# Mutating a minibinder against an anti-sigma factor antagonist

The target is an anti-sigma factor antagonist from unclassified Spirochaetota.

Target sequence: MIQALNFDTYSIMEFKIEELDFMTTPKASEGINNLLNELNFPDIILDLHNLNYIDSMGLSVLINISRKLKENNREMIAVCNSSKILQLFYIAQLDTFFKIFSTIDDAREYFSSKKKQ

Starting binder sequence: SLSPEKKARREALAKEISKELDEVLEEKIKKASPEKAEKYRQFGENQKEAYVHIFVNLADEVPSEELKKAKEEFLEEQLKFLN

In silico complex, binder last:
Amino acid sequence: MIQALNFDTYSIMEFKIEELDFMTTPKASEGINNLLNELNFPDIILDLHNLNYIDSMGLSVLINISRKLKENNREMIAVCNSSKILQLFYIAQLDTFFKIFSTIDDAREYFSSKKKQ
Amino acid sequence: SLSPEKKARREALAKEISKELDEVLEEKIKKASPEKAEKYRQFGENQKEAYVHIFVNLADEVPSEELKKAKEEFLEEQLKFLN
């Protein structure tokens, strides 16, 4: 469901599912929480490029993950290039909770830039 | 960890948002085909808690006018997306 790729100062967590909704969020939330505990709360890039559908449950999970990382003095950022999903993100103003990038390269550059400061 | 004052404010806001959603959905159900009415009911049953959670948290980040617009647009988009 979720695959992690770990680097020195951040991890990329790719959602392998196409839908993050009422049916999939319990397992996805559990998966992310387990990975965060295992990796001792790194900064994360949440890679959502496989998603073609998200509902209120999915959006709520993303907010919770972001807040949990912030409570641990870390940051979640997201990668999404679906215009349909991005429209929903911006309507619900998810960019107030975490930064959103169109490509994995831009997200990785953001954390590289943040580390230098 | 939330102060008692902030927790109380968020609980009051959650109740307000929940009531607003119930009222909007009730109006949409009255005007909808049976198929769409069932989808609106399913949203109210399955999605309301998450909807309230999203917008209670957004209220900490944006002014009330912006929050109102976001809730209205989000609901319209979500209900369109259900079909």

All structures and binding effects described here are computed, and none has been measured.

## Mutant 1: Gln47Asn and Phe81Tyr

If the binder takes on Gln47Asn and Phe81Tyr, its engagement with the target will likely be impaired. Gln47, on binder helix 2, hydrogen-bonds to the target's Asp55 and the backbone of Ser56. Asparagine, one methylene shorter, bonds only to Ser56. On helix 3, Phe81 rests against target Tyr53 and Lys84, whereas tyrosine finds no lasting partner. Either loss could matter, and the starting binder remains the parent sequence.

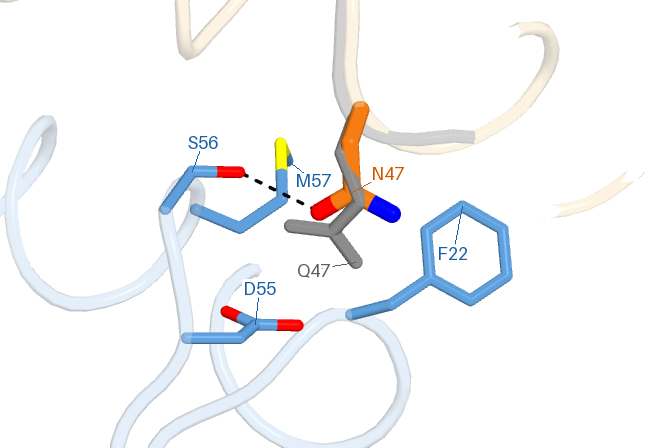
Gln47Asn beside target Phe22, Asp55, Ser56 and Met57, with the old side chain gray, the new one orange and target residues blue. Only one of the repeated predictions is pictured each time, with dashes for its possible hydrogen bonds; some don't hold up in repeat predictions, and the text doesn't count them.

## Mutant 2: Leu58Pro and Phe74Met

The predicted interaction between the target and the Leu58Pro/Phe74Met variant suffers severely. In the parent sequence, Leu58 meets target Gln93 and Phe97, while Phe74 lies among Ser56, Leu59, Leu88 and Ala92. The mutant cannot be placed reliably. Proline may distort helix 2, and methionine may fill the ring's space poorly. Neither is kept.

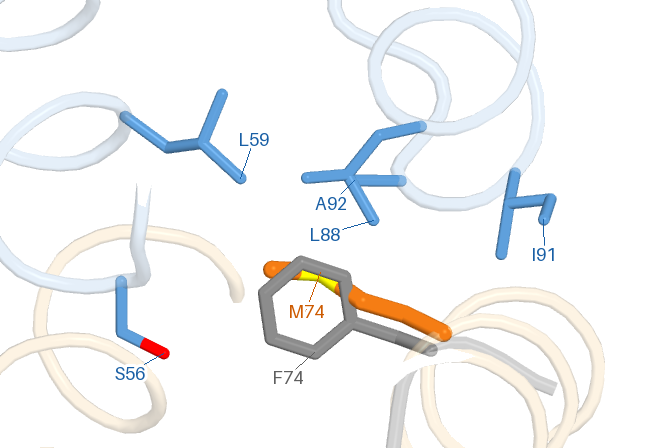
Phe74Met, overlaid on the parent's pose, near target Leu59, Leu88 and Ala92.

## Mutant 3: Gln47Asn

Gln47Asn alone in the binder is expected to lower affinity for the target sharply. No dependable complex emerges, and the mutation is dropped. In this background, glutamine's reach toward target Asp55 and Ser56 may be important, although the contacts do not explain why mutant 1 fares less badly.

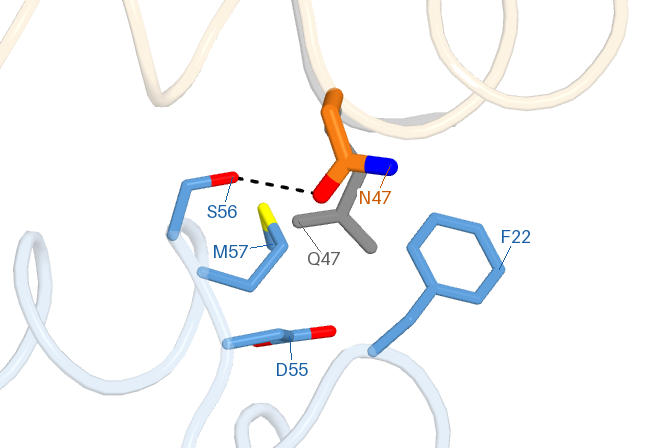
Gln47Asn near target Asp55 and Ser56.

## Mutant 4: Ala50Gly

With Ala50Gly, the modelled association of this binder with the target seems to improve greatly. Ala50, on helix 2, sits against target Ser56 and Met57, which glycine only grazes. Binder Gln47 trades its Asp55 hydrogen bond for further bonds to Ser56, and binder Glu49 now reaches Met57. Glycine usually costs helix stability, but removing the methyl group may let this helix settle more comfortably against the target. This mutant becomes the parent sequence.

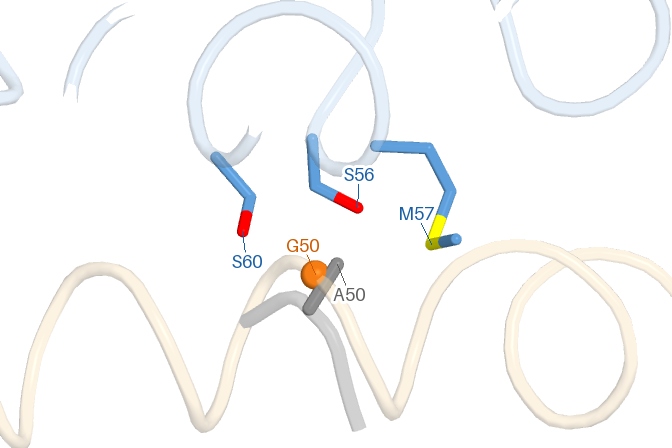
Ala50Gly facing target Ser56, Met57 and Ser60.

## Mutant 5: Asn57Gln and Leu58Arg

The Asn57Gln/Leu58Arg variant of the binder loses predicted affinity. Asn57, on helix 2, contacts target Ile63 and Phe97 and hydrogen-bonds to Arg67, but the longer glutamine retains only Phe97. Arg58 adds hydrogen bonds to target Gln93 and Thr96, while binder Glu61 loses its hold on Thr96 and Phe97. The new bonds apparently do not repay these losses, and the parent sequence stands.

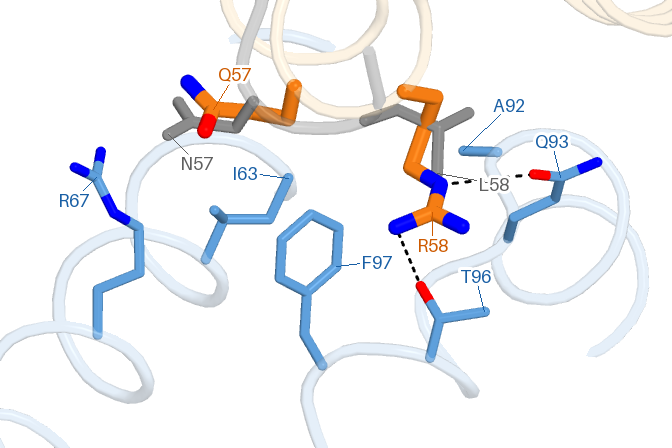
Asn57Gln and Leu58Arg near target Arg67, Gln93, Thr96 and Phe97.

## Mutant 6: Gln47Ala and Val62Ile

If the binder takes on Gln47Ala and Val62Ile, its computed engagement with the target is impaired. Ala47 still bonds to target Ser56 through its backbone, but a methyl group cannot replace the amide's hydrogen bonds. In a binder loop, Ile62 meets target Gln93 more fully than valine does, and elsewhere binder Gln78 gains bonds to the target's backbone. The missing amide plausibly outweighs these gains. Both mutations are discarded.

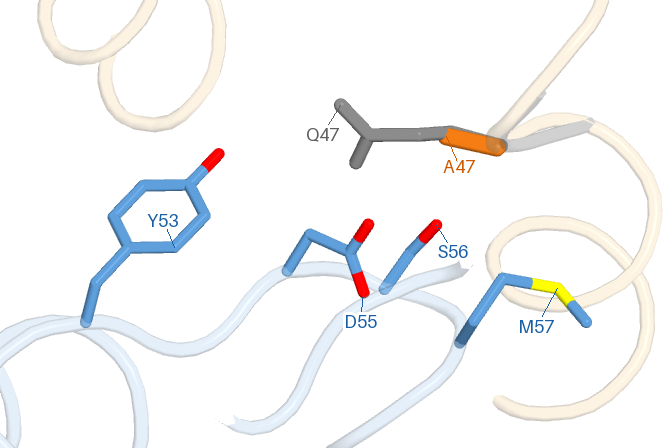
Gln47Ala near target Asp55 and Ser56.

## Mutant 7: Leu2Phe and His53Asn

The predicted interaction between the target and the Leu2Phe/His53Asn variant benefits. Leu2, near the binder's amino terminus, has no consistent partner, but phenylalanine lies against target Arg67, a common aromatic pairing. On helix 2, His53 hydrogen-bonds to target Ser60, whereas the compact amide of Asn53 bonds to both Ser60 and Asn64. Either change could be responsible, and both join the parent sequence.

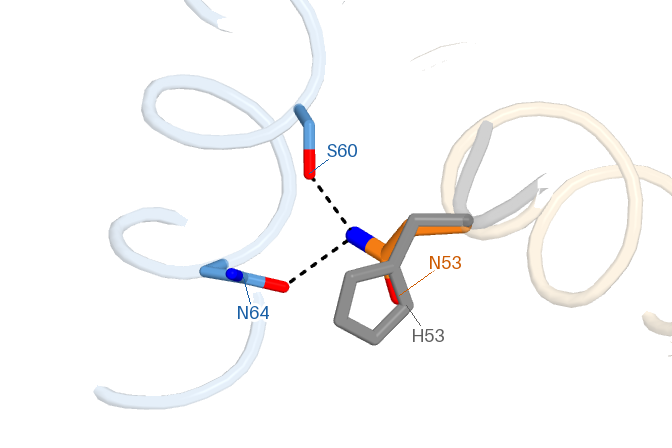
His53Asn beside target Ser60 and Asn64.

## Mutant 8: Gln47Asn

Gln47Asn in the current binder is expected to leave affinity for the target essentially intact. Like glutamine, asparagine now touches target Asp55 and bonds to both the side chain and backbone of Ser56. Perhaps Gly50 brings the shorter amide within reach, though positions 2 and 53 have also changed since mutant 3. A mutation's effect thus depends on its background. With no clear gain, Gln47 stays.

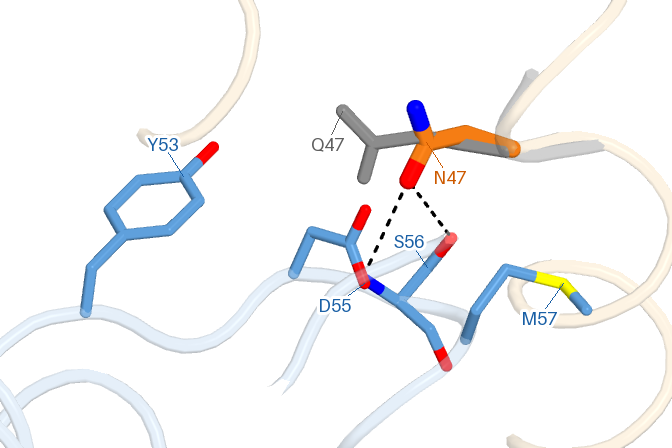
Gln47Asn among target Tyr53, Asp55, Ser56 and Met57.

## Mutant 9: Ala70Ser

The Ala70Ser variant of the binder keeps roughly the same predicted affinity. Ala70, on helix 3, only brushes target Ile91 and Gln93, while serine hydrogen-bonds to Gln93 and the Ile91 backbone. These bonds may merely replace those the hydroxyl would make with water. The parent sequence is unchanged.

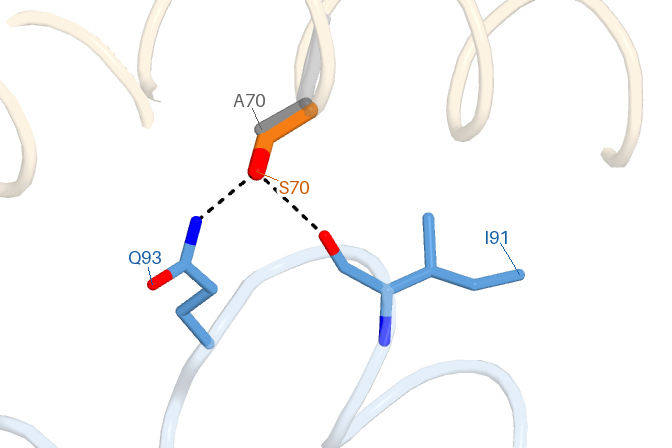
Ala70Ser beside target Ile91 and Gln93.

## Mutant 10: Gln47Leu and Leu58Gln

With Gln47Leu and Leu58Gln, the modelled association seems to deteriorate badly. No trustworthy structure results, so the reasons are inferred. Leu47 has no amide to offer target Ser56, while Gln58 brings a polar group to the ring of target Phe97. Neither is retained.

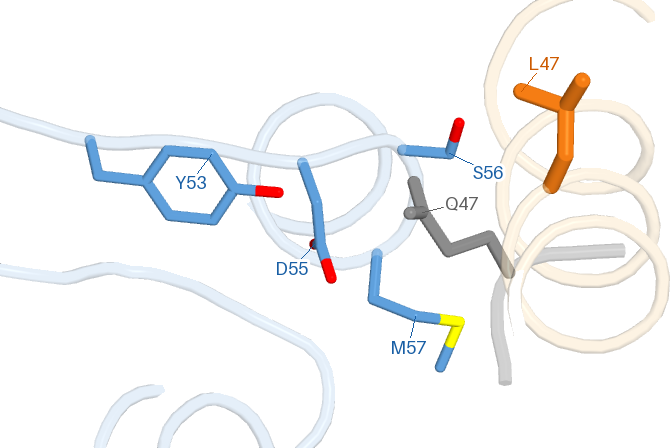
Gln47Leu, overlaid on the parent's pose, near target Asp55 and Ser56.

## Mutant 11: Gly50Asp, Glu61Ile and Glu77Ser

If the binder takes on Gly50Asp, Glu61Ile and Glu77Ser, its engagement is predicted to be greatly impaired. Its position on the target becomes uncertain. Aspartate probably crowds the close approach to target Ser56 and Met57. However, Glu61 normally meets target Thr96 and Phe97, and Glu77 meets Ile91, so the blame cannot be assigned. All three mutations are dropped.

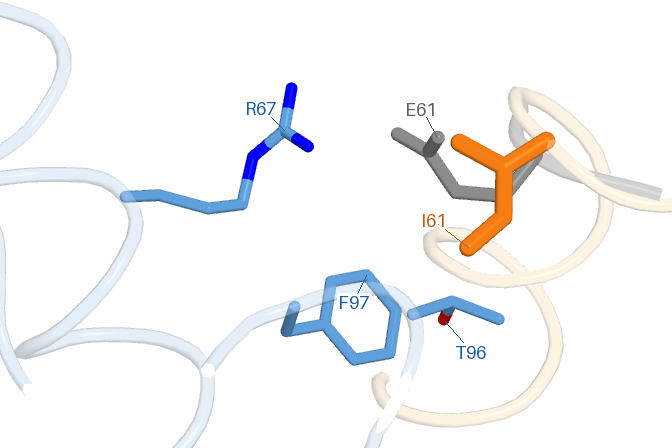
Glu61Ile, overlaid on the parent's pose, near target Arg67, Thr96 and Phe97.

## Mutant 12: Ile54Arg and Ala70Lys

The computed interaction between the target and the Ile54Arg/Ala70Lys variant suffers heavily. Binder Ile54, on helix 2, nestles against target Ser56, Leu59 and Ile63, a largely nonpolar site likely to resist a long, charged side chain. Lysine may also crowd target Ile91 and Gln93. No convincing bound arrangement is found, and the pair is rejected.

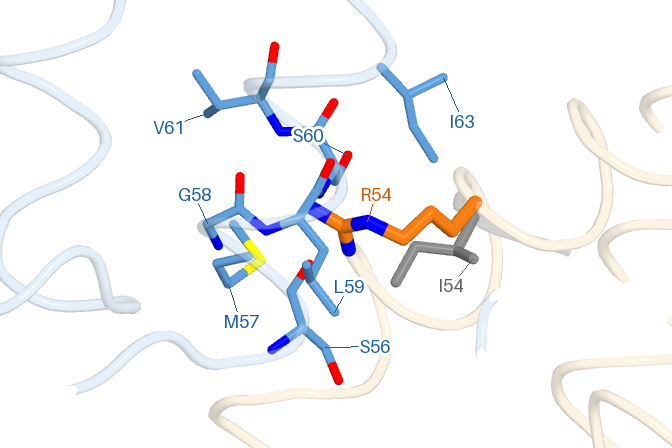
Ile54Arg, overlaid on the parent's pose, near target Ser56, Leu59 and Ile63.

## Mutant 13: Asn46Asp and Gln47Asn

Asn46Asp with Gln47Asn in the binder is expected to lower affinity for the target. Residue 46, on helix 2, touches target Phe22 before and after, while Asn47 keeps the bonds to target Ser56 but loses Asp55. Since Gln47Asn alone is tolerated in this background, suspicion falls on the added negative charge, beside an aromatic ring and perhaps near Asp55. The parent sequence stands.

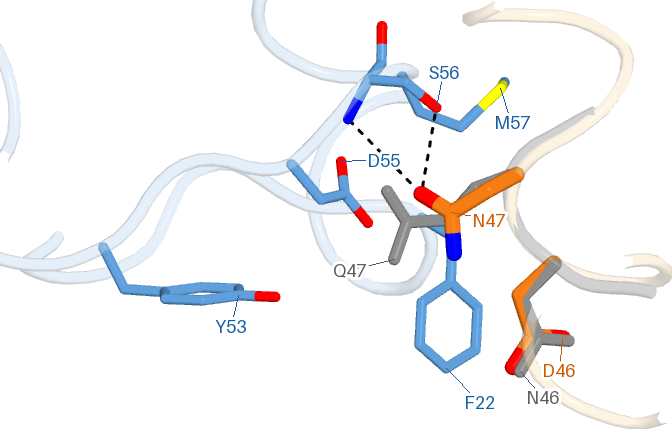
Asn46Asp and Gln47Asn near target Phe22, Asp55 and Ser56.

## Mutant 14: Ile54Phe and Ala70Leu

With Ile54Phe and Ala70Leu, the predicted association seems to deteriorate steeply. Phe54 keeps target Ile63 but exchanges Ser56 and Leu59 for Ala92 and Leu94, and binder Phe74 loses Ala92. Leu70 settles against target Gln93, which binder Leu58 and Glu66 no longer reach. Both larger side chains may displace useful neighbors, and neither is kept.

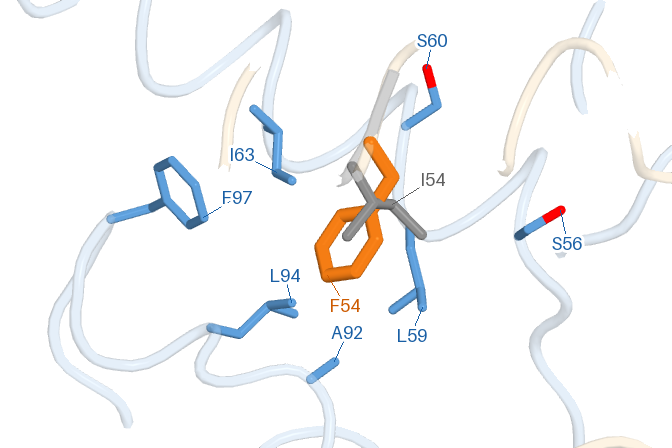
Ile54Phe among target Leu59, Ile63, Ala92 and Leu94.

## Mutant 15: Glu61Phe

The Glu61Phe variant of the binder approximately keeps its computed affinity. At the end of helix 2, glutamate touches target Thr96 and Phe97, whereas phenylalanine touches only Phe97. Pairing the two rings apparently offers no net advantage, so Glu61 stays.

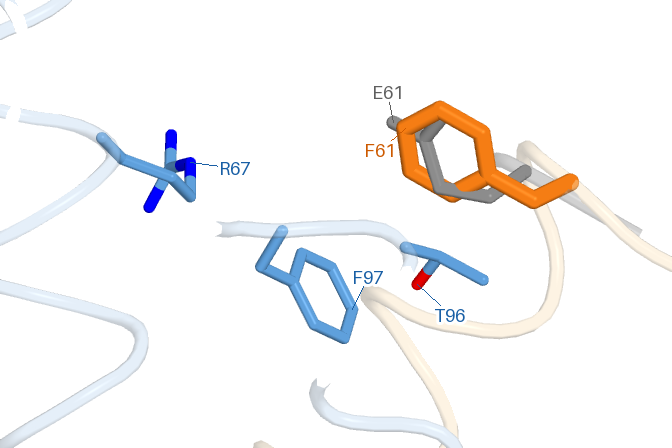
Glu61Phe near target Arg67, Thr96 and Phe97.

## Mutant 16: Ala70Ser, Phe74Tyr and Glu77Leu

If the binder takes on Ala70Ser, Phe74Tyr and Glu77Leu, its engagement with the target is predicted to be enhanced. All three lie on helix 3. Ser70 again bonds to target Gln93 and the Ile91 backbone. Tyr74 keeps the ring against target Leu59, Leu88 and Ala92, loses Ile91 and adds a hydrogen bond to Ser56. Where Glu77 meets only target Ile91, leucine also covers Gln87 and Leu88, suiting this mostly nonpolar patch. Because Ala70Ser alone changes little, the gain probably involves one or both of the others. All three are kept.

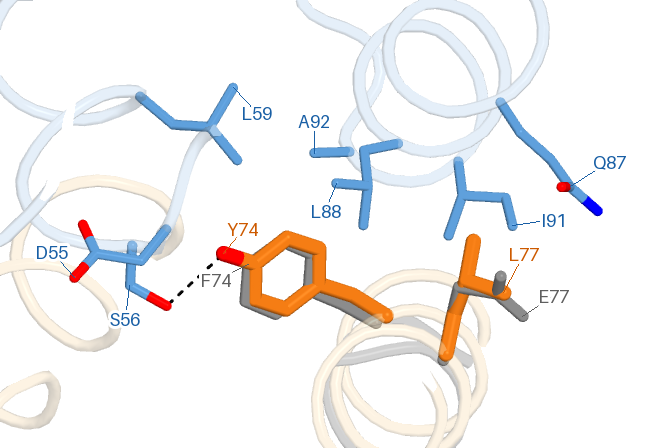
Phe74Tyr and Glu77Leu near target Ser56, Leu59, Gln87, Leu88 and Ile91.

## The resulting binder

Mutant 16 is the best design, predicted to be far better than the start. It carries Leu2Phe, Ala50Gly, His53Asn, Ala70Ser, Phe74Tyr and Glu77Leu.

Final binder sequence: SFSPEKKARREALAKEISKELDEVLEEKIKKASPEKAEKYRQFGENQKEGYVNIFVNLADEVPSEELKKSKEEYLELQLKFLN

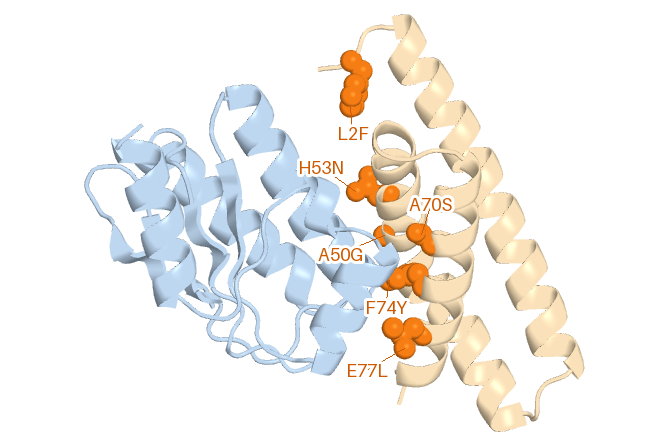
The final complex, with the target pale blue, the binder pale orange and side chains that differ from the start as orange spheres.

## What this target wants from a binder

The predictions favor a close, hydrogen-bonded fit around target Ser56, with glycine at binder position 50 and an amide at 47, most dependably glutamine. Beside it, the target's Leu59, Ile63, Leu88, Ile91 and Phe97 are met by aliphatic binder residues at 54, 58 and 77 and an aromatic ring at 74. Binder asparagines at 53 and 57 suit target Ser60, Asn64 and Arg67. Only Gly50 shows its benefit in isolation, and most other preferences rest on combined mutations.

The predictions disfavor designs that add bulk or charge at binder positions 50 and 54, replace Leu58 with proline or a polar residue, remove the amide at 47, or put an acid at 46. Position 61 tolerates glutamate or phenylalanine, and position 70 alanine or serine, where extra hydrogen bonds alone bring no clear predicted gain.